# Designing a helical minibinder against a PTS EIIA domain

The chemical problem at this site is to cover a nonpolar patch while satisfying the polar groups around it. The target, a PTS EIIA type-1 domain-containing protein from Bacillota, presents leucine, valine and methionine side chains bordered by aspartates, glutamates and histidines. All structures and outcomes here are model predictions, plausible but untested by experiment.

Target sequence: MLSIFKKKKSKELYAPVVGEAVSLDCVPDQVFASRMMGEGVAFKFEGETICSPCDAEVVLVAKTKHAIGLESNGLEILIHVGLDTVNLNGQGFKLCVKVGDKVKRGESLLKIDRNYMESKNIDLLTPMVITSKDIKLNICEPTKVDLNSIVISLV

Starting binder: NSSKKTFKFKIVAYQLLSEFRKHGATEEKLEELYEEMYEAFEETEDEEDMIEQMKELFEKYKNQ

The predicted pose of the binder on its target:
Amino acid sequence: MLSIFKKKKSKELYAPVVGEAVSLDCVPDQVFASRMMGEGVAFKFEGETICSPCDAEVVLVAKTKHAIGLESNGLEILIHVGLDTVNLNGQGFKLCVKVGDKVKRGESLLKIDRNYMESKNIDLLTPMVITSKDIKLNICEPTKVDLNSIVISLV
Amino acid sequence: NSSKKTFKFKIVAYQLLSEFRKHGATEEKLEELYEEMYEAFEETEDEEDMIEQMKELFEKYKNQ
Repeated sequence: MLSIFKKKKSKELYAPVVGEAVSLDCVPDQVFASRMMGEGVAFKFEGETICSPCDAEVVLVAKTKHAIGLESNGLEILIHVGLDTVNLNGQGFKLCVKVGDKVKRGESLLKIDRNYMESKNIDLLTPMVITSKDIKLNICEPTKVDLNSIVISLV
Repeated sequence: NSSKKTFKFKIVAYQLLSEFRKHGATEEKLEELYEEMYEAFEETEDEEDMIEQMKELFEKYKNQ
């Protein structure tokens, strides 16, 4: 709800995929499940495209293309596509963006080759975490999502 | 620390901690290694030096 005397930007992060949002507790990797990487949510999905959860700047693309860091008005968002996917050495990933790009919510960041991933028995469960400190977040309950589903909002 | 350095730290930390866990590390040892890597992140300005220190810490813990 906008203030009647000034506009505030509410920060809402949308699902980066069409699929299912699940708790980080469900990630079979204690490093994510323990929240060492940050608070957030993970996604199961069937599509091939990872999209931006908000209007943001691309700050980092991992050398192996499996992870993207976004910044939006001080909010730091890390999307880590799949588990153990650093070991693919960039294979199966196609970047849609580069560092320094400004992206709109829903804009394609990265595409995956699902047939390649399946051939390598990759778990495509994808954590999206907030790496910023001291930010209170509302995290969605586990649910089906599309690119218009809000999954994280700032308190 | 800049957002780029923080993202790089998290990506590398995850990689090293996940490998340490696969080598049988307890949750306590994972937390100890993470805390030392985080100290290196806070104290080191150069990203390459930070990553090298994180790798040295990983090897130290792996050989305990």

The 64-residue binder met this surface mainly with its first helix, supported by its second. Substitutions always refer to the binder, and each mutant was built on, and compared with, the best design so far.

## 1. L17W

Leu17 rested against the target's Val31. Tryptophan there brought a large predicted loss. No reliable binding pose emerged, perhaps because the indole was too bulky for the space.

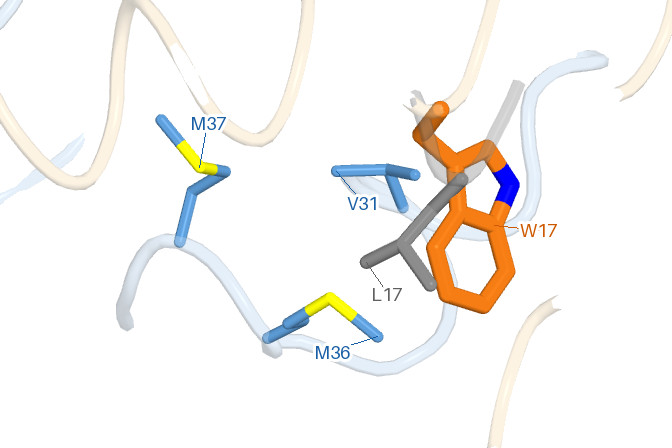
L17W near target Val31, Met36 and Met37, with the old side chain gray, the new one orange and target residues blue. In every panel, a dashed line is a polar contact in that particular model; a bond that most other predictions lack is treated as absent in the text.

## 2. K10I/I11Y/L17V

Lys10 hydrogen-bonded to the backbone of target Met36, Ile11 touched target Ala67 and Leu78, and Leu17 met target Val31. Predicted affinity decreased sharply. The model could not place the binder with confidence; a lost hydrogen bond and crowding at position 11 were both possible causes.

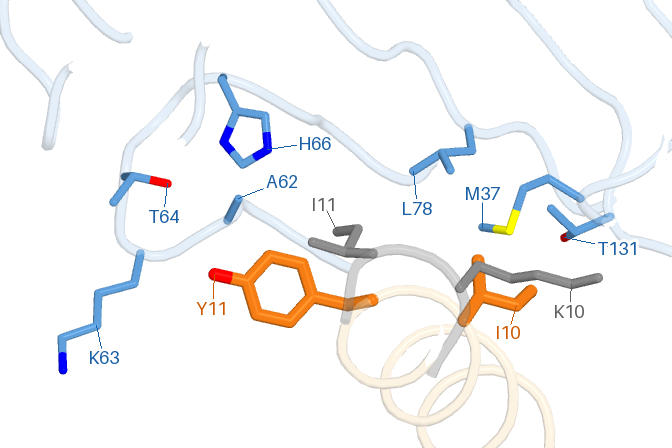
I11Y and K10I near target Met37, His66, Leu78 and Thr131.

## 3. F7R/Y14W/L17I/R21Y

Phe7 lay across the target's strands, including Val59, Leu60, Gly69 and Leu78. Tyr14 hydrogen-bonded to target Asp29 and packed against Val31, Phe32, Met37 and His80. Leu17 touched target Val31, and Arg21 formed a salt bridge with Asp29. This mutant was a far poorer predicted binder, with no dependable pose. Putting a charge on Phe7's largely nonpolar patch was a plausible, though not isolated, cause.

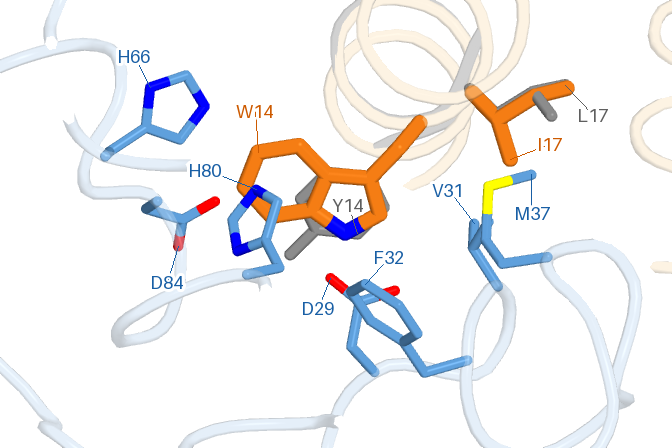
Y14W and L17I, laid onto the earlier design's pose, near target Asp29, Val31, Phe32 and His80.

## 4. K10R/Y34W/Y38G

Lys10 and Tyr34 both hydrogen-bonded to the backbone of target Met36, while Tyr38 grazed target Lys133. The result was a predicted loss. Arg10 bonded instead to the backbone of target Met37 and Thr131, and Trp34 packed on both methionines without a hydrogen bond. Gly38 made no lasting contact and may have loosened the second helix.

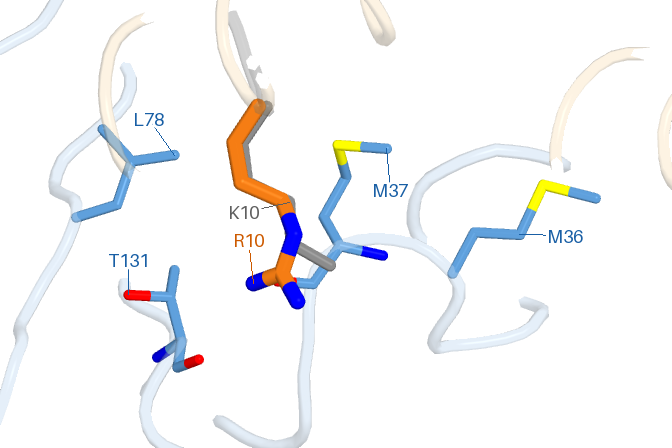
K10R beside target Met36, Met37 and Thr131.

## 5. Q15E/Y34F/F58Y

Gln15 touched target Val86, Tyr34 bonded to target Met36, and Phe58 lay outside the interface. Predicted affinity decreased. Glu15 gained a hydrogen bond to target His66, but Phe34, lacking a hydroxyl, kept only its methionine packing. That missing bond may have mattered, as may the added hydroxyl on Tyr58, which stayed clear of the target.

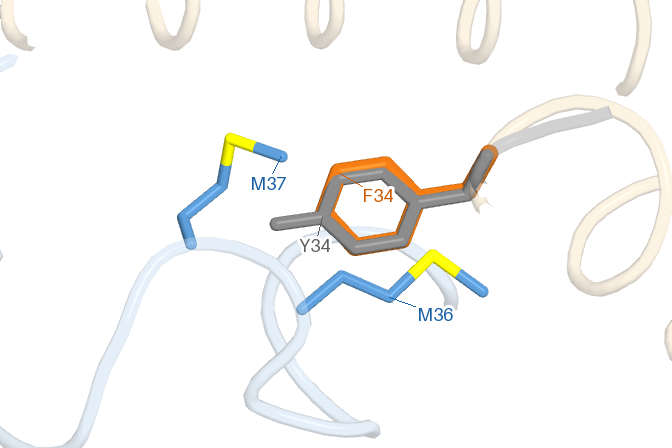
Y34F beside target Met36 and Met37.

## 6. I11L

Ile11 sat on target Ala67 and Leu78. The leucine mutant was a better predicted binder and became the best design so far. Its partners were unchanged, so the contacts did not explain the gain. Leucine may have fitted them more comfortably, and it generally favors helices more than β-branched isoleucine does.

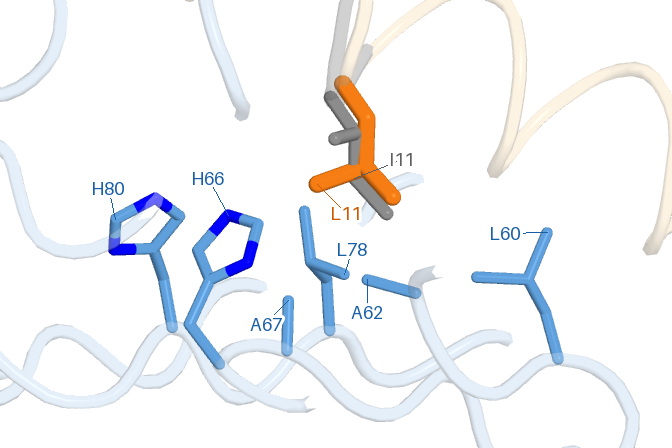
I11L among target Leu60, Ala67 and Leu78.

## 7. Q15E

Gln15 packed against target Val86. Glutamate left predicted affinity essentially unchanged and was not kept. It made the same contact without a new hydrogen bond, suggesting that the similarly shaped side chains were interchangeable here.

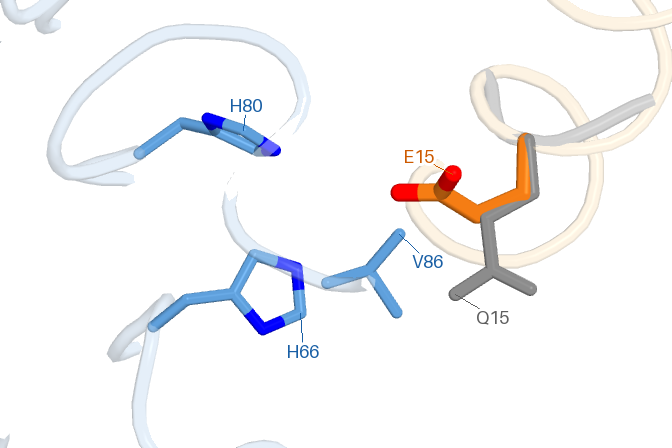
Q15E near target His66, His80 and Val86.

## 8. F7Q/K8M/Y14N/Q15N

Phe7 and Tyr14 provided the broadest packing, while Lys8 brushed target Leu60 and Gln15 met target Val86. A large predicted loss followed, and no convincing complex formed. Exchanging both aromatic rings for amides probably removed too much nonpolar surface.

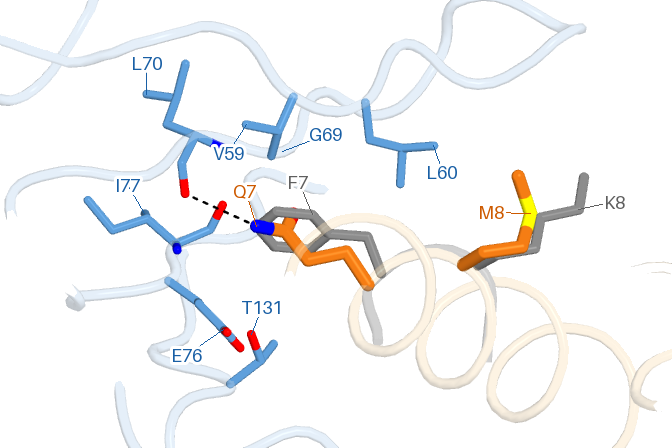
F7Q and K8M near target Val59, Leu60, Gly69 and Ile77.

## 9. K5Q

Lys5, early in the first helix, had no persistent target contact. The mutant was a poorer predicted binder. Gln5 made none either, leaving the loss unexplained by the interface.

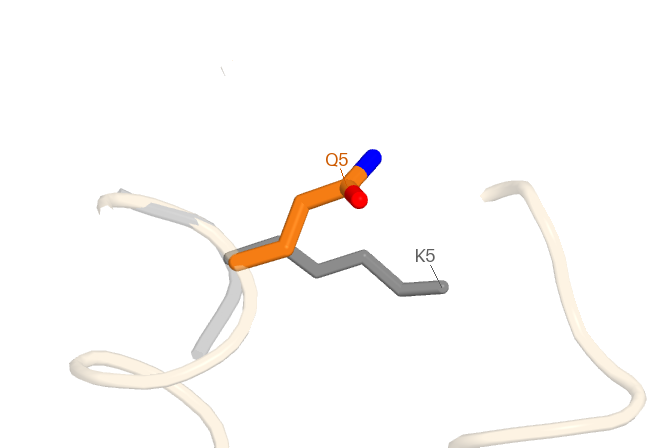
K5Q, with no target residue close enough to be drawn.

## 10. F7M/K8R/Y14R/L30K

Phe7 covered the target's strands and Tyr14 bonded to its Asp29; Lys8 and Leu30 only skimmed target Leu60 and Met36, respectively. Predicted affinity decreased. Met7 covered less of the patch, Arg8 approached the like-charged target Lys63, and Lys30 made no stable contact. Arg14 paired with target Asp29, but the binder's Arg21 and Lys22 lost their salt bridges. One new ion pair apparently could not offset these costs.

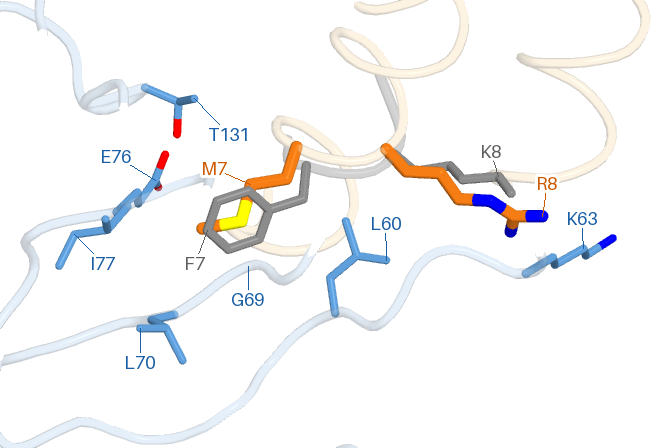
F7M and K8R near target Leu60, Lys63, Gly69 and Glu76.

## 11. S18P

Ser18 hydrogen-bonded to target Asp29. Proline produced a large predicted loss. That bond disappeared, along with Arg21's salt bridge to the same aspartate and Leu11's contact with target Leu78. Proline cannot donate a backbone hydrogen bond and likely distorted the main binding helix.

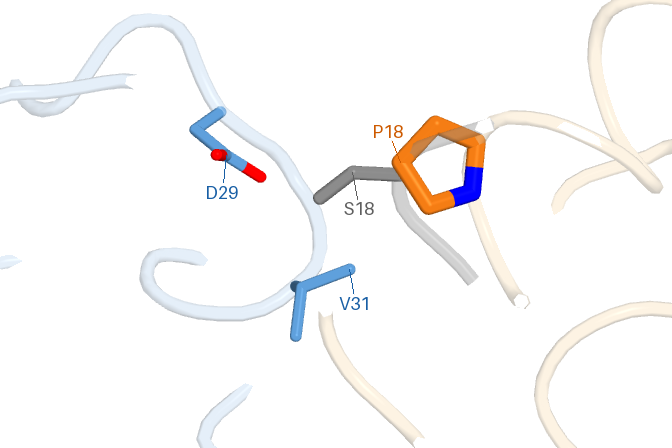
S18P beside target Asp29 and Val31.

## 12. Y14N

Tyr14 reached from target Asp29 across Val31, Phe32, Met37 and His80. With asparagine, predicted affinity was about the same, and tyrosine was retained. Asn14 still touched target Phe32 and Met37 and hydrogen-bonded to His80, perhaps compensating for the lost contacts. This shifted suspicion in mutant 8 toward the other substitutions, particularly F7Q.

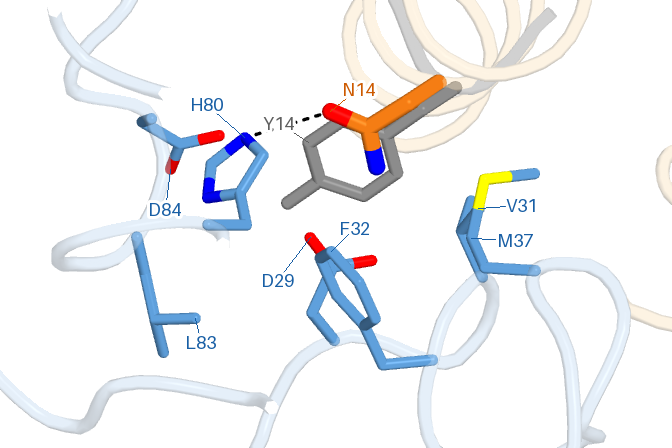
Y14N among target Asp29, Phe32, Met37 and His80.

## 13. Q15E/R21A/E27L

Gln15 touched target Val86, Arg21 paired with target Asp29, and Glu27 hydrogen-bonded to target Gln30. The combination gave a predicted gain and was carried forward. Glu15 now bonded to target His66 and His80, Leu27 packed on Gln30, and Ala21 left the interface. The binder's Leu11 shifted from target Leu78 toward Leu60. The histidine bonds may have helped, but Q15E alone had been neutral, so no single substitution could be credited.

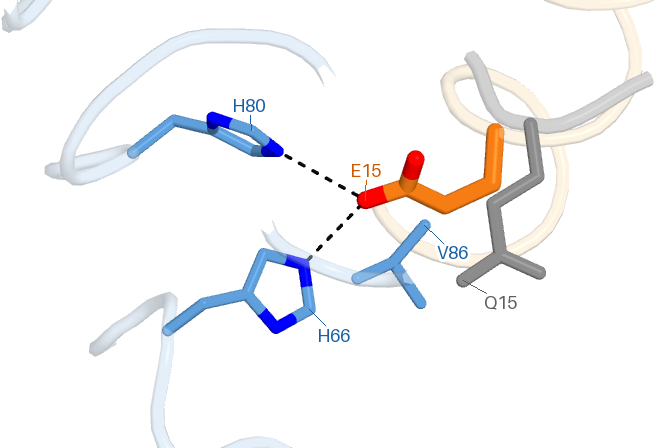
Q15E near target His66, His80 and Val86.

## 14. F7Y/S18Q/L27I/L30Q

Phe7 covered the strand patch, Ser18 bonded to target Asp29, and Leu27 and Leu30 leaned on target Gln30, with Leu30 also reaching Met36. This was a much poorer predicted binder. Gln18 and Ile27 preserved their predecessors' contacts, but Gln30 on the binder barely reached the target, and Tyr7 retained only target Leu60 and Gly69. The added hydroxyl may have kept the ring from seating fully.

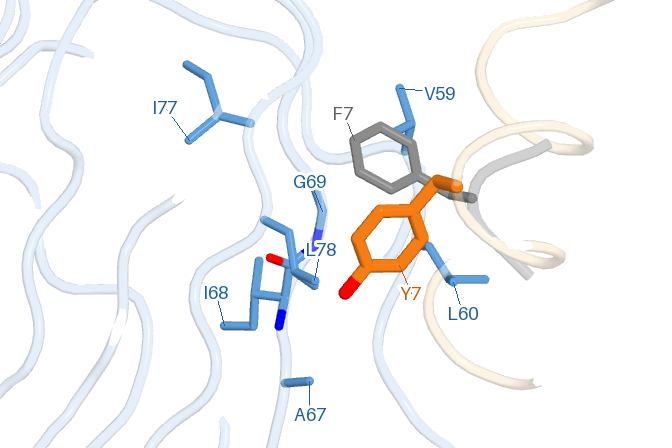
F7Y near target Val59, Leu60, Gly69 and Leu78.

## 15. K8L/E31K/T44V/E47D

Lys8 grazed target Leu60 and Glu31 packed on target Met36; Thr44, in a loop, and Glu47, in the third helix, lay away from the interface. Predicted affinity increased, and all four substitutions were kept. Their contacts were unchanged and offered no explanation, although binder stability or overall charge could have contributed.

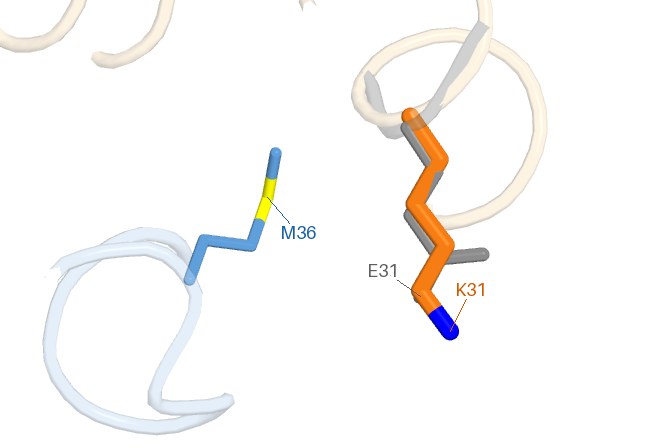
E31K beside target Met36.

## 16. S3Y/Y14H/K22Y/Y34F

Ser3 and Tyr14 hydrogen-bonded to target Glu71 and Asp29, respectively, Lys22 paired with target Asp84, and Tyr34 touched target Met36. The outcome was a predicted loss. His14 kept the Asp29 bond and Phe34 packed on both methionines, but Tyr3 traded its hydrogen bond for packing and Tyr22 lost the salt bridge. The bonds from Lys10 to target Thr131 and from Glu15 to target His66 also vanished. The added packing seemingly did not repay these polar losses.

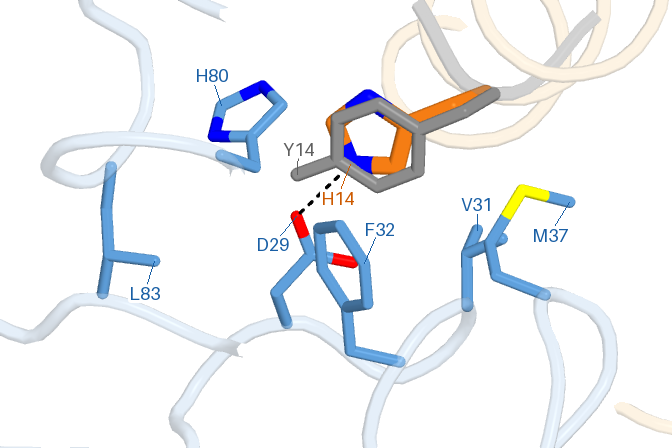
Y14H among target Asp29, Val31, Phe32 and His80.

## The final design

Mutant 15 was the best overall, a far better predicted binder than the start, with a confidently modelled interface. It carried K8L/I11L/Q15E/R21A/E27L/E31K/T44V/E47D.

Final binder: NSSKKTFLFKLVAYELLSEFAKHGATLEKLKELYEEMYEAFEEVEDDEDMIEQMKELFEKYKNQ

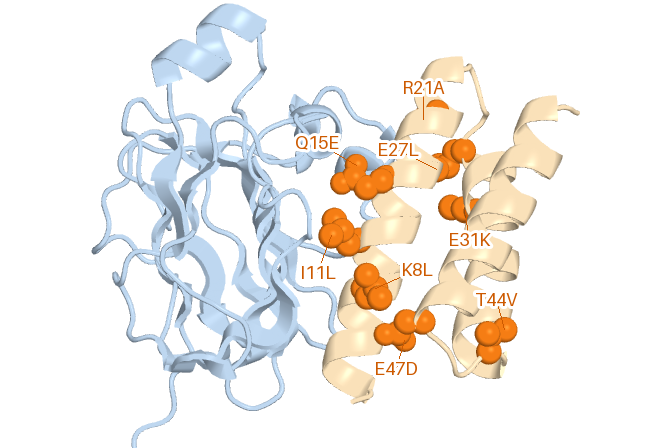
The final complex, with the target pale blue, the binder pale orange and side chains that differ from the start as orange spheres.

## What this target wants

The predictions favored an unbroken first helix with phenylalanine at position 7, spread over the target's strands from Val59 to Leu78. Every mutant replacing it fared worse, although each carried other substitutions. Leucine was preferred to isoleucine at 11, beside target Ala67. Tyrosine at 14 packed broadly, yet asparagine served about as well. Leucine at 17 suited target Val31, and second-helix positions 30, 31 and 34 covered target Met36.

Around this core, the favored design placed Ser3 at target Glu71, Lys10 at the Thr131 backbone, Glu15 at His66 and His80, Ser18 at Asp29 and Lys22 at Asp84. The Arg21 salt bridge was dispensable, at least alongside Q15E/E27L.

The predictions argued most clearly against tryptophan at 17 and proline at 18, and more tentatively against polar groups at 7 or trading peripheral polar contacts for aromatic bulk. They also favored keeping Lys5, a reminder that residues outside the interface can affect predicted affinity.